# Substitutions in a nanobody against an ester cyclase

The target is an ester cyclase from Halobacteria: MSKASTTEHEQTLNTYQDFEDLWNGNLSKLDVVAESITFYNPSLPEGELHGREAFEAYLRKVRSAFPDWYVVADDLLVGDGIVMKEWTITGTHEGEFKGVPPTGREIEFKGMGKDIIADGKVQEQRLYHNPQGVPEQLGLTED

The starting nanobody, numbered sequentially along its chain: QVQLVESGGGLVQPGRSLRLSCAASGYNFSFARMAWYRQAPGKQRELVASIIGDGTTKYADSVKGRFTISRDNGKNTVYLQMNSLKPEDTAVYYCNVNTRRYWGQGTQVTVSS

Computed backbone of the complex, before any changes:
């Protein structure tokens, strides 16, 4: 019999690891995303999207543009039902991205995030980062 | 802290084979891009082979058909099987993980009579 706090912490960590695997290319883990997920990302036109279907569409768009897209959690704090992290994302622009053909340029950018986890699924992911980072690294920003 | 350790380099005669290994520690790199680069004296570092999370590989034209990149995610390790070695393959070989972010210190491969 596990202690409740330790068991929830362990379940939170396991769910988070599946979610990280999903972002890093293991699409068999899509079920870790709650049907009603809310995803906050300053790079999105309205700053957020809702639902597993919209989340999957965005994930596939990102991975199509950056097939080697990879997130590393440089610092990770895991509570009961919550994950806070500092992350670094790398990738190579090898597919169409927002109407721009592949440039071959590499990206590397950092940010912070919070994931809310319940019922073995990610209910919310919130990202904090500079939304001009990727466009600038790809040479797409105007002076 | 992430560390990459290459092994398997050495001096061999032309036509022989070597197998390079690179063990990563400090993070689980399942599905990360893993790659081998090489640098000969007086030349720029060049990509030899890469493999990404879905298993897709790329090879430099000079090594296609002779070199094979592979990975063992359970051991957090990437390999380079180098067959039919030529003197022009002589270089320091570097392991790379995560799109040029993490690098090993290199292992010398020398192909000479």
């Amino acid at each position: 019999m596990s202690k409740a706090s330790t068991t929830e912490h362990e379940q939170t960590l396991n769910t988070y690891q599946d979610f990280e695997d999903l972002w890093n290319g293991n699409l068999s883990k899509l079920d870790v995303v709650a049907e009603s997920i809310t995803f906050y990302n300053p790079s999105l036109p309205e700053g957020e999207l809702h639902g597993r279907e919209a989340f999957e569409a965005y994930l596939r768009k990102v991975r199509s543009a950056f097939p080697d897209w990879y997130v590393v959690a440089d610092d990770l704090l895991v509570g009961d039902g919550i994950v806070m992290k500092e992350w670094t994302i790398t990738g190579t622009h090898e597919g169409e991205f927002k109407g721009v053909p592949p440039t071959g340029r590499e990206i590397e950018f950092k940010g912070m995030g919070k994931d809310i986890i319940a019922d073995g699924k990610v209910q919310e992911q919130r990202l904090y980062h500079n939304p001009q980072g990727v466009p600038e690294q790809l040479g797409l920003t105007e002076d | 802290q992430v560390q990459l350790v290459e092994s398997g380099g050495g001096l061999v005669q032309p036509g022989r084979s070597l197998r390079l290994s690179c063990a990563a520690s400090g993070y689980n790199f399942s599905f990360a891009r893993m790659a081998w680069y090489r640098q000969a004296p007086g030349k720029q570092r060049e990509l030899v082979a890469s493999i990404i999370g879905d298993g897709t590989t790329k090879y430099a034209d000079s090594v296609k058909g002779r070199f094979t990149i592979s990975r063992d995610n359970g051991k957090n390790t990437v390999y380079l099987q180098m067959n039919s070695l030529k003197p022009e393959d002589t270089a320091v070989y570097y392991c790379n993980v995560n799109t040029r972010r993490y690098w090993g210190q290199g292992t010398q491969v020398t192909v000479s009579s």

All structures and binding outcomes here come from computed models of the complex rather than from measurements.

## Candidate 1: F29N

Problem: The starting nanobody is our baseline, the design to beat. Its CDR1 residue F29 rests against target Y70. Should F29N go into the affinity-maturation round?

Solution: No; it is predicted to undermine binding severely. The model finds no reliable docking position, so new contacts cannot be read. A small polar amide probably cannot replace the phenyl ring, either against the target or within the loop.

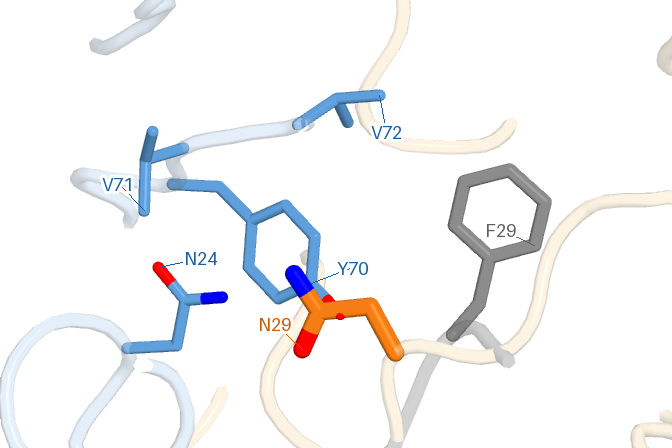
F29N laid onto the earlier design's pose, with the old side chain in gray, the new one in orange, and target N24, Y70, V71 and V72 in blue. Dashes in these pictures mark polar contacts in a single prediction; the description keeps to bonds found in a majority of the models.

## Candidate 2: R33N

Problem: In CDR1, R33 lies against target D68. How does the R33N variant compare with the baseline in affinity?

Solution: Its predicted affinity falls far short, and its placement on the target becomes uncertain. Arginine's reach and positive charge likely suit the acidic D68, and asparagine offers neither.

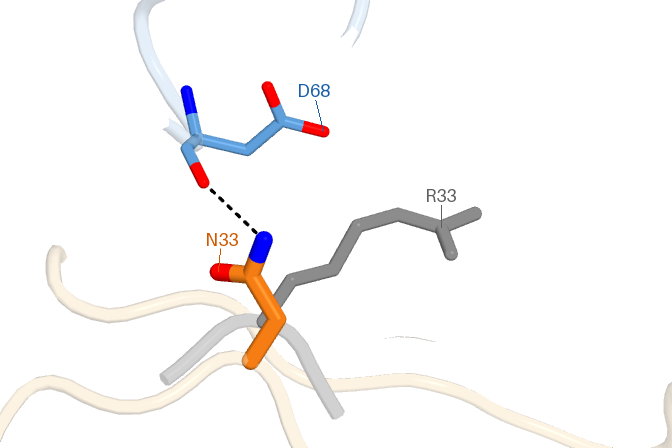
R33N beside target D68.

## Candidate 3: T99L

Problem: In CDR3, T99 hydrogen-bonds to target D68 and contacts target G91 and E106. Which tag fits T99L: better, worse or tie?

Solution: Better, by prediction, and T99L joins the baseline. Leucine gives up the hydrogen bond, keeps the other contacts and adds target T90. Nearby, binder N98 loses its bond and packing with T90, binder R100 stops pressing against E106, and binder R101 settles against target E108. Covering this patch with a larger nonpolar side chain seems worth more than the lost hydrogen bonds.

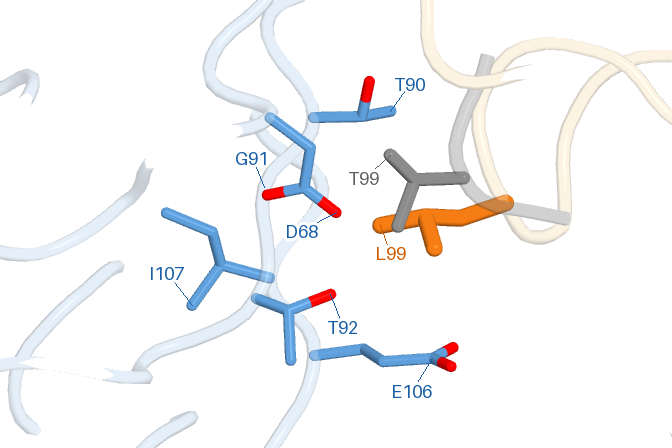
T99L among target D68, T90, G91 and E106.

## Candidate 4: F29N

Problem: With L99 in place, binder F29 still leans on target Y70. How would you describe the impact of F29N on binding now?

Solution: Strongly negative, the prediction says. Again no dependable complex emerges. The gain in CDR3 apparently cannot make up for removing the ring from CDR1.

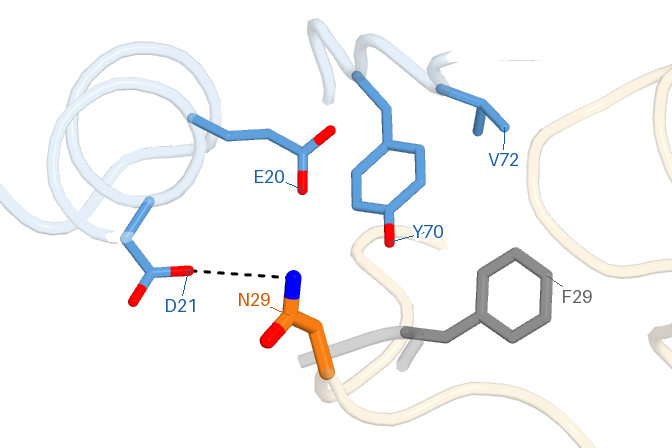
F29N with target E20, D21, Y70 and V72.

## Candidate 5: G55R

Problem: G55, in CDR2, makes no lasting contact with the target. Should G55R go into the maturation round?

Solution: Optional; predicted binding is about the same, and the baseline keeps glycine. Arginine finds no steady partner either. Elsewhere, binder Y27 gains packing against target E20 and binder R33 a salt bridge to target D68, while binder S30 loses a backbone hydrogen bond to target Y70. Position 55 probably lies too far from the target for its charge to help.

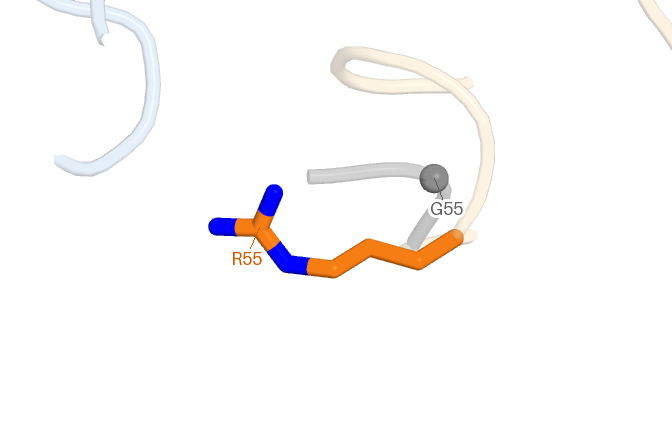
G55R, with no target residue close enough to draw.

## Candidate 6: F29V

Problem: F29V puts a small, branched, nonpolar side chain where the binder's ring meets target Y70. How does its affinity compare with the baseline's?

Solution: It is expected to be far weaker. The nanobody cannot be placed with confidence. Since valine and asparagine both fare badly, nonpolar character alone seems insufficient, and the ring's size or flat shape probably matters.

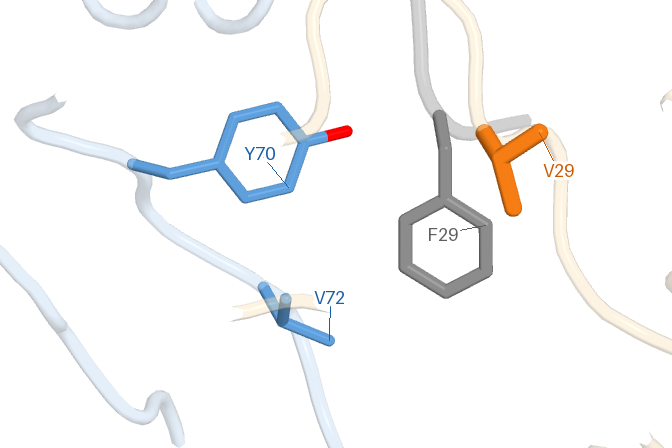
F29V near target Y70 and V72.

## Candidate 7: L99I

Problem: Binder L99 sits against target T90, G91 and E106. Would you tag L99I as better, worse or a tie?

Solution: Worse, as modelled. Isoleucine keeps G91 and E106 but loses T90, although binder R100 regains its packing with E106. The two isomers differ in where they branch, and leucine's fork, farther from the backbone, likely reaches T90 more easily.

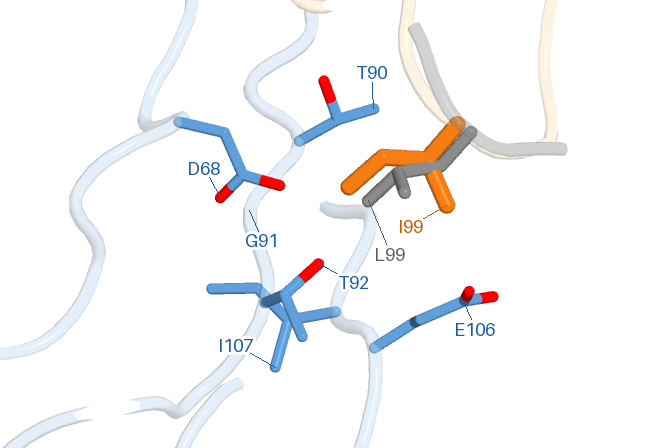
L99I among target T90, G91, T92 and E106.

## Candidate 8: Y27V

Problem: In CDR1, Y27 lies against target V72 and hydrogen-bonds to target E20 and the backbone of target A73. What impact would Y27V have on binding?

Solution: A heavily negative one, in the prediction. No trustworthy arrangement of the complex remains. Valine has neither tyrosine's reach nor its hydroxyl, so it probably removes an anchor that combines packing with hydrogen bonding.

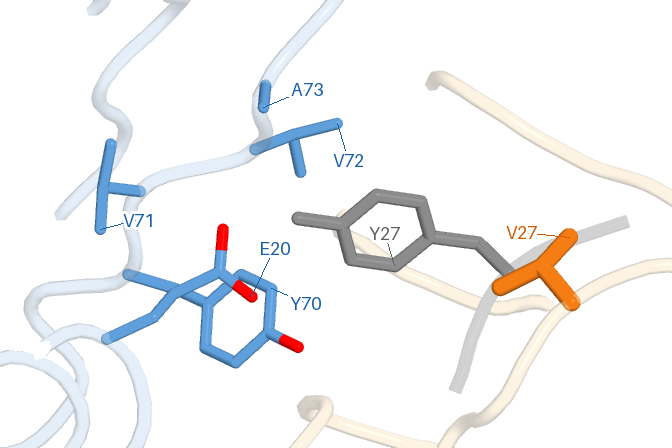
Y27V with target E20, V72 and A73.

## Candidate 9: L99Q

Problem: L99Q puts an amide where the binder's leucine covers target T90, G91 and E106. Does it belong in the maturation round?

Solution: No; it is predicted to weaken binding. Glutamine hydrogen-bonds to target D68, T90 and T92 and still contacts G91 and E106, while binder F31 picks up target N24. Leucine's packing against T90 is gone, however. Polar groups must shed water to pair up, so the new bonds may return less than a snug nonpolar fit.

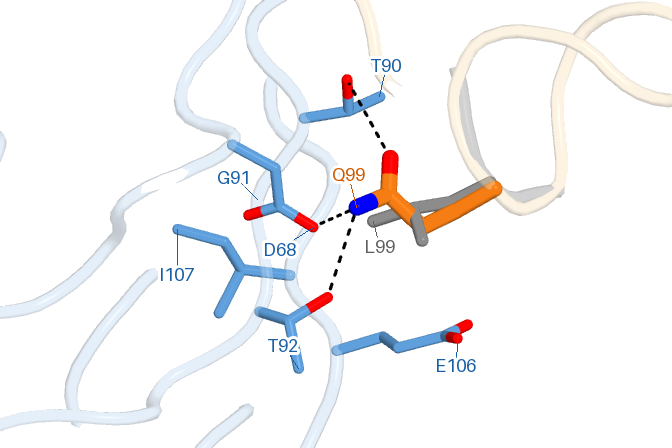
L99Q among target D68, T90, T92 and E106.

## Candidate 10: Y102T

Problem: Y102, in CDR3, only grazes target V72 and D74. How does Y102T compare with the baseline in affinity?

Solution: Its computed affinity falls well short. The model no longer settles on a binding position. Such light contacts do not explain so large a loss, though the tyrosine may support the shape of CDR3.

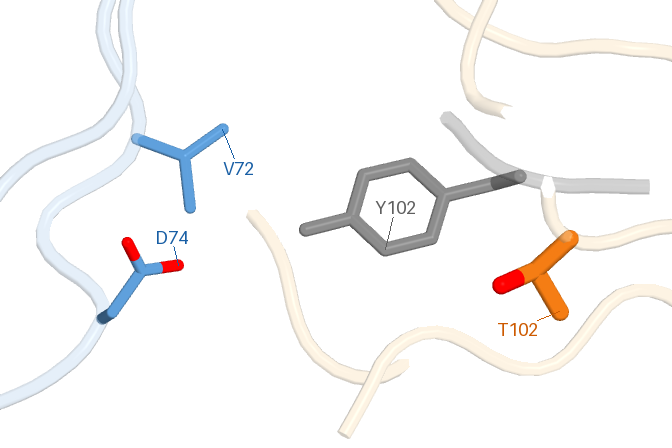
Y102T laid onto the earlier design's pose, beside target V72 and D74.

## Candidate 11: N98S

Problem: In CDR3, N98 rests on target Y70. Is N98S better, worse or a tie?

Solution: Far worse, according to the model. Serine forms a hydrogen bond to target T90 but loses the contact with Y70. It is probably too small to cover the aromatic ring, and the new bond does not appear to compensate.

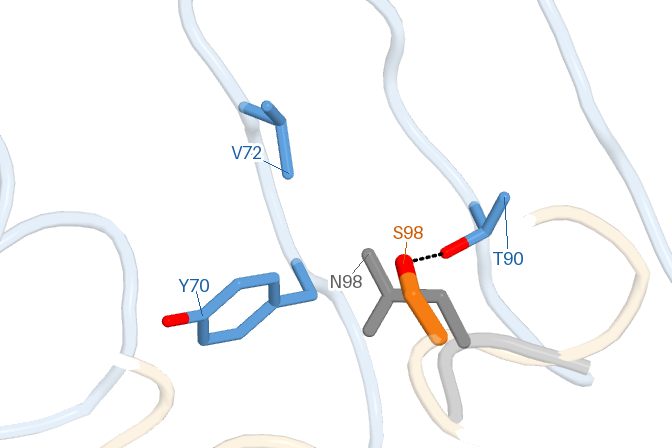
N98S near target Y70, V72 and T90.

## Candidate 12: N98V

Problem: N98V replaces the same binder amide, next to target Y70, with a branched hydrocarbon. How would you describe its impact on binding?

Solution: Positive, the prediction suggests, and N98V joins T99L in the baseline. Valine keeps the Y70 contact, likely offering the ring a better nonpolar partner.

Other shifts may contribute. Binder Y27 gains packing against target E20, binder N28 hydrogen-bonds to target D21, and binder R100 forms a salt bridge with target E108. Binder R101 loses its packing with E108 but also escapes the like charge of target K110.

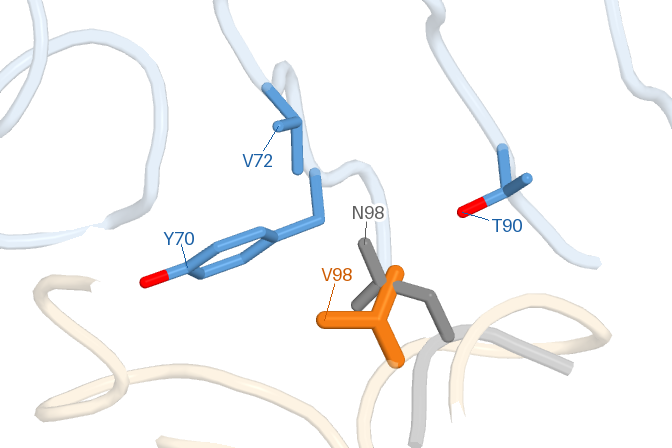
N98V near target Y70, V72 and T90.

## Candidate 13: F29I

Problem: In this baseline, binder F29 only brushes target Y70. Should F29I go into the maturation round?

Solution: No; it is expected to damage binding badly. As with asparagine and valine, there is no convincing docked structure. The faint target contact cannot account for this, which suggests that phenylalanine helps hold CDR1 in its binding shape.

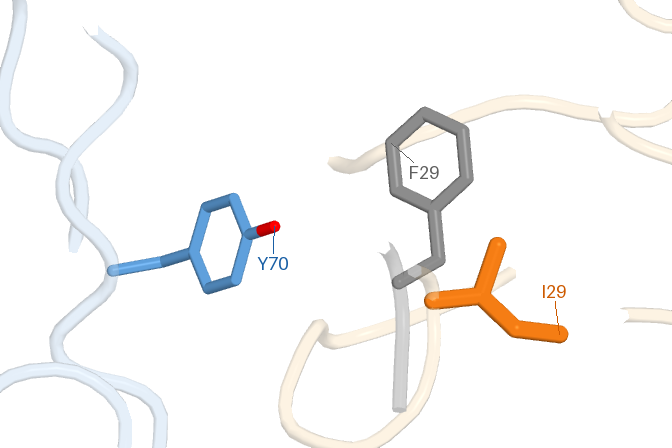
F29I beside target Y70.

## Candidate 14: N28E

Problem: In CDR1, N28 hydrogen-bonds to target D21 and, through its backbone, to target Y70. How does the affinity of N28E compare with the baseline's?

Solution: It trails by a wide margin in the prediction. Glutamate loses both bonds and merely skims Y70, and binder Y27 loses its packing against target E20. A negative charge near the acidic E20 and D21 is probably repelled, unsettling the loop.

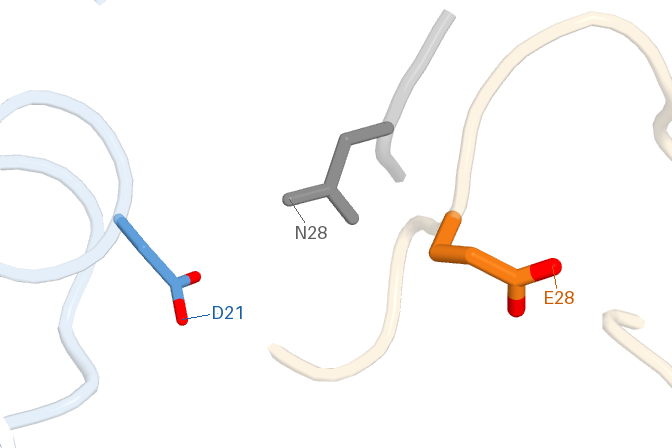
N28E beside target D21.

## Candidate 15: S30R

Problem: S30, in CDR1, has only faint contact with target Y70. Which tag fits S30R: better, worse or tie?

Solution: Worse, as computed, so serine stays. Arginine makes a salt bridge with target D21 and a backbone hydrogen bond to Y70. Binder R100 gains packing with target E106, while binder F31 loses target G25. The contacts do not clearly explain the decline, but fitting in a bulky arginine may cost more than the salt bridge returns.

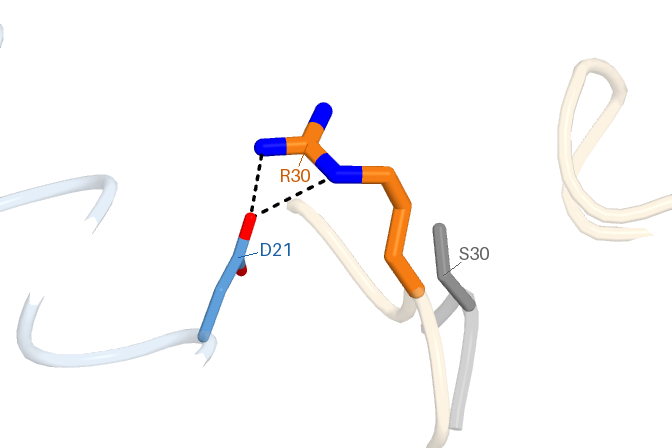
S30R beside target D21.

## The design with T99L and N98V

The best design carries T99L and N98V. It is predicted to bind far better than the starting nanobody, with moderate confidence in the modelled interface.

Its sequence is: QVQLVESGGGLVQPGRSLRLSCAASGYNFSFARMAWYRQAPGKQRELVASIIGDGTTKYADSVKGRFTISRDNGKNTVYLQMNSLKPEDTAVYYCNVVLRRYWGQGTQVTVSS

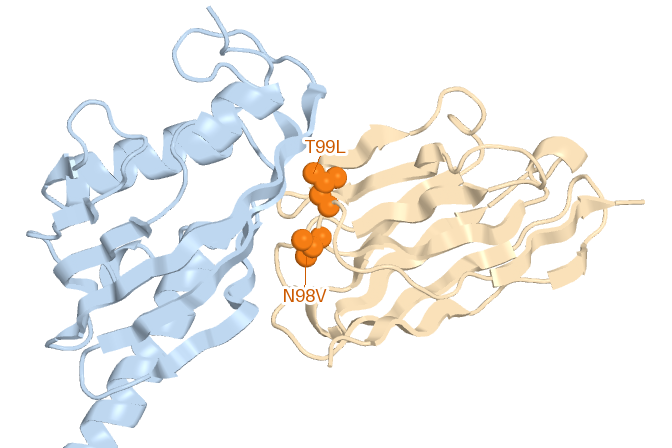
The whole final complex, with the target in pale blue, the binder in pale orange, and the side chains changed by T99L and N98V as orange spheres.

## What this target wants from a binder

The predictions favor well-fitted nonpolar side chains in CDR3: valine at 98 against target Y70, and leucine at 99 across target T90, G91 and E106. In CDR1 they favor tyrosine at 27, reaching target E20, V72 and A73, and a neutral hydrogen-bonding asparagine at 28 beside target D21. They also favor keeping the aromatic binder residues F29 and Y102, despite their light contact with the target.

Positive binder residues meet the target's acids in the model: R33 lies against D68, K58 pairs with E94, R100 with E106 and E108, and R101 with D74. Binder F31 adds packing against target G25 and N26, as does binder I52 against target P67 and D68. Of these binder positions, only 33 is tested by a substitution, and there arginine is strongly preferred to asparagine.

The predictions argue against shrinking the aromatics at 27, 29 and 102, placing an acid at 28 or an arginine at 30, and trading the packing at 98 and 99 for extra hydrogen bonds.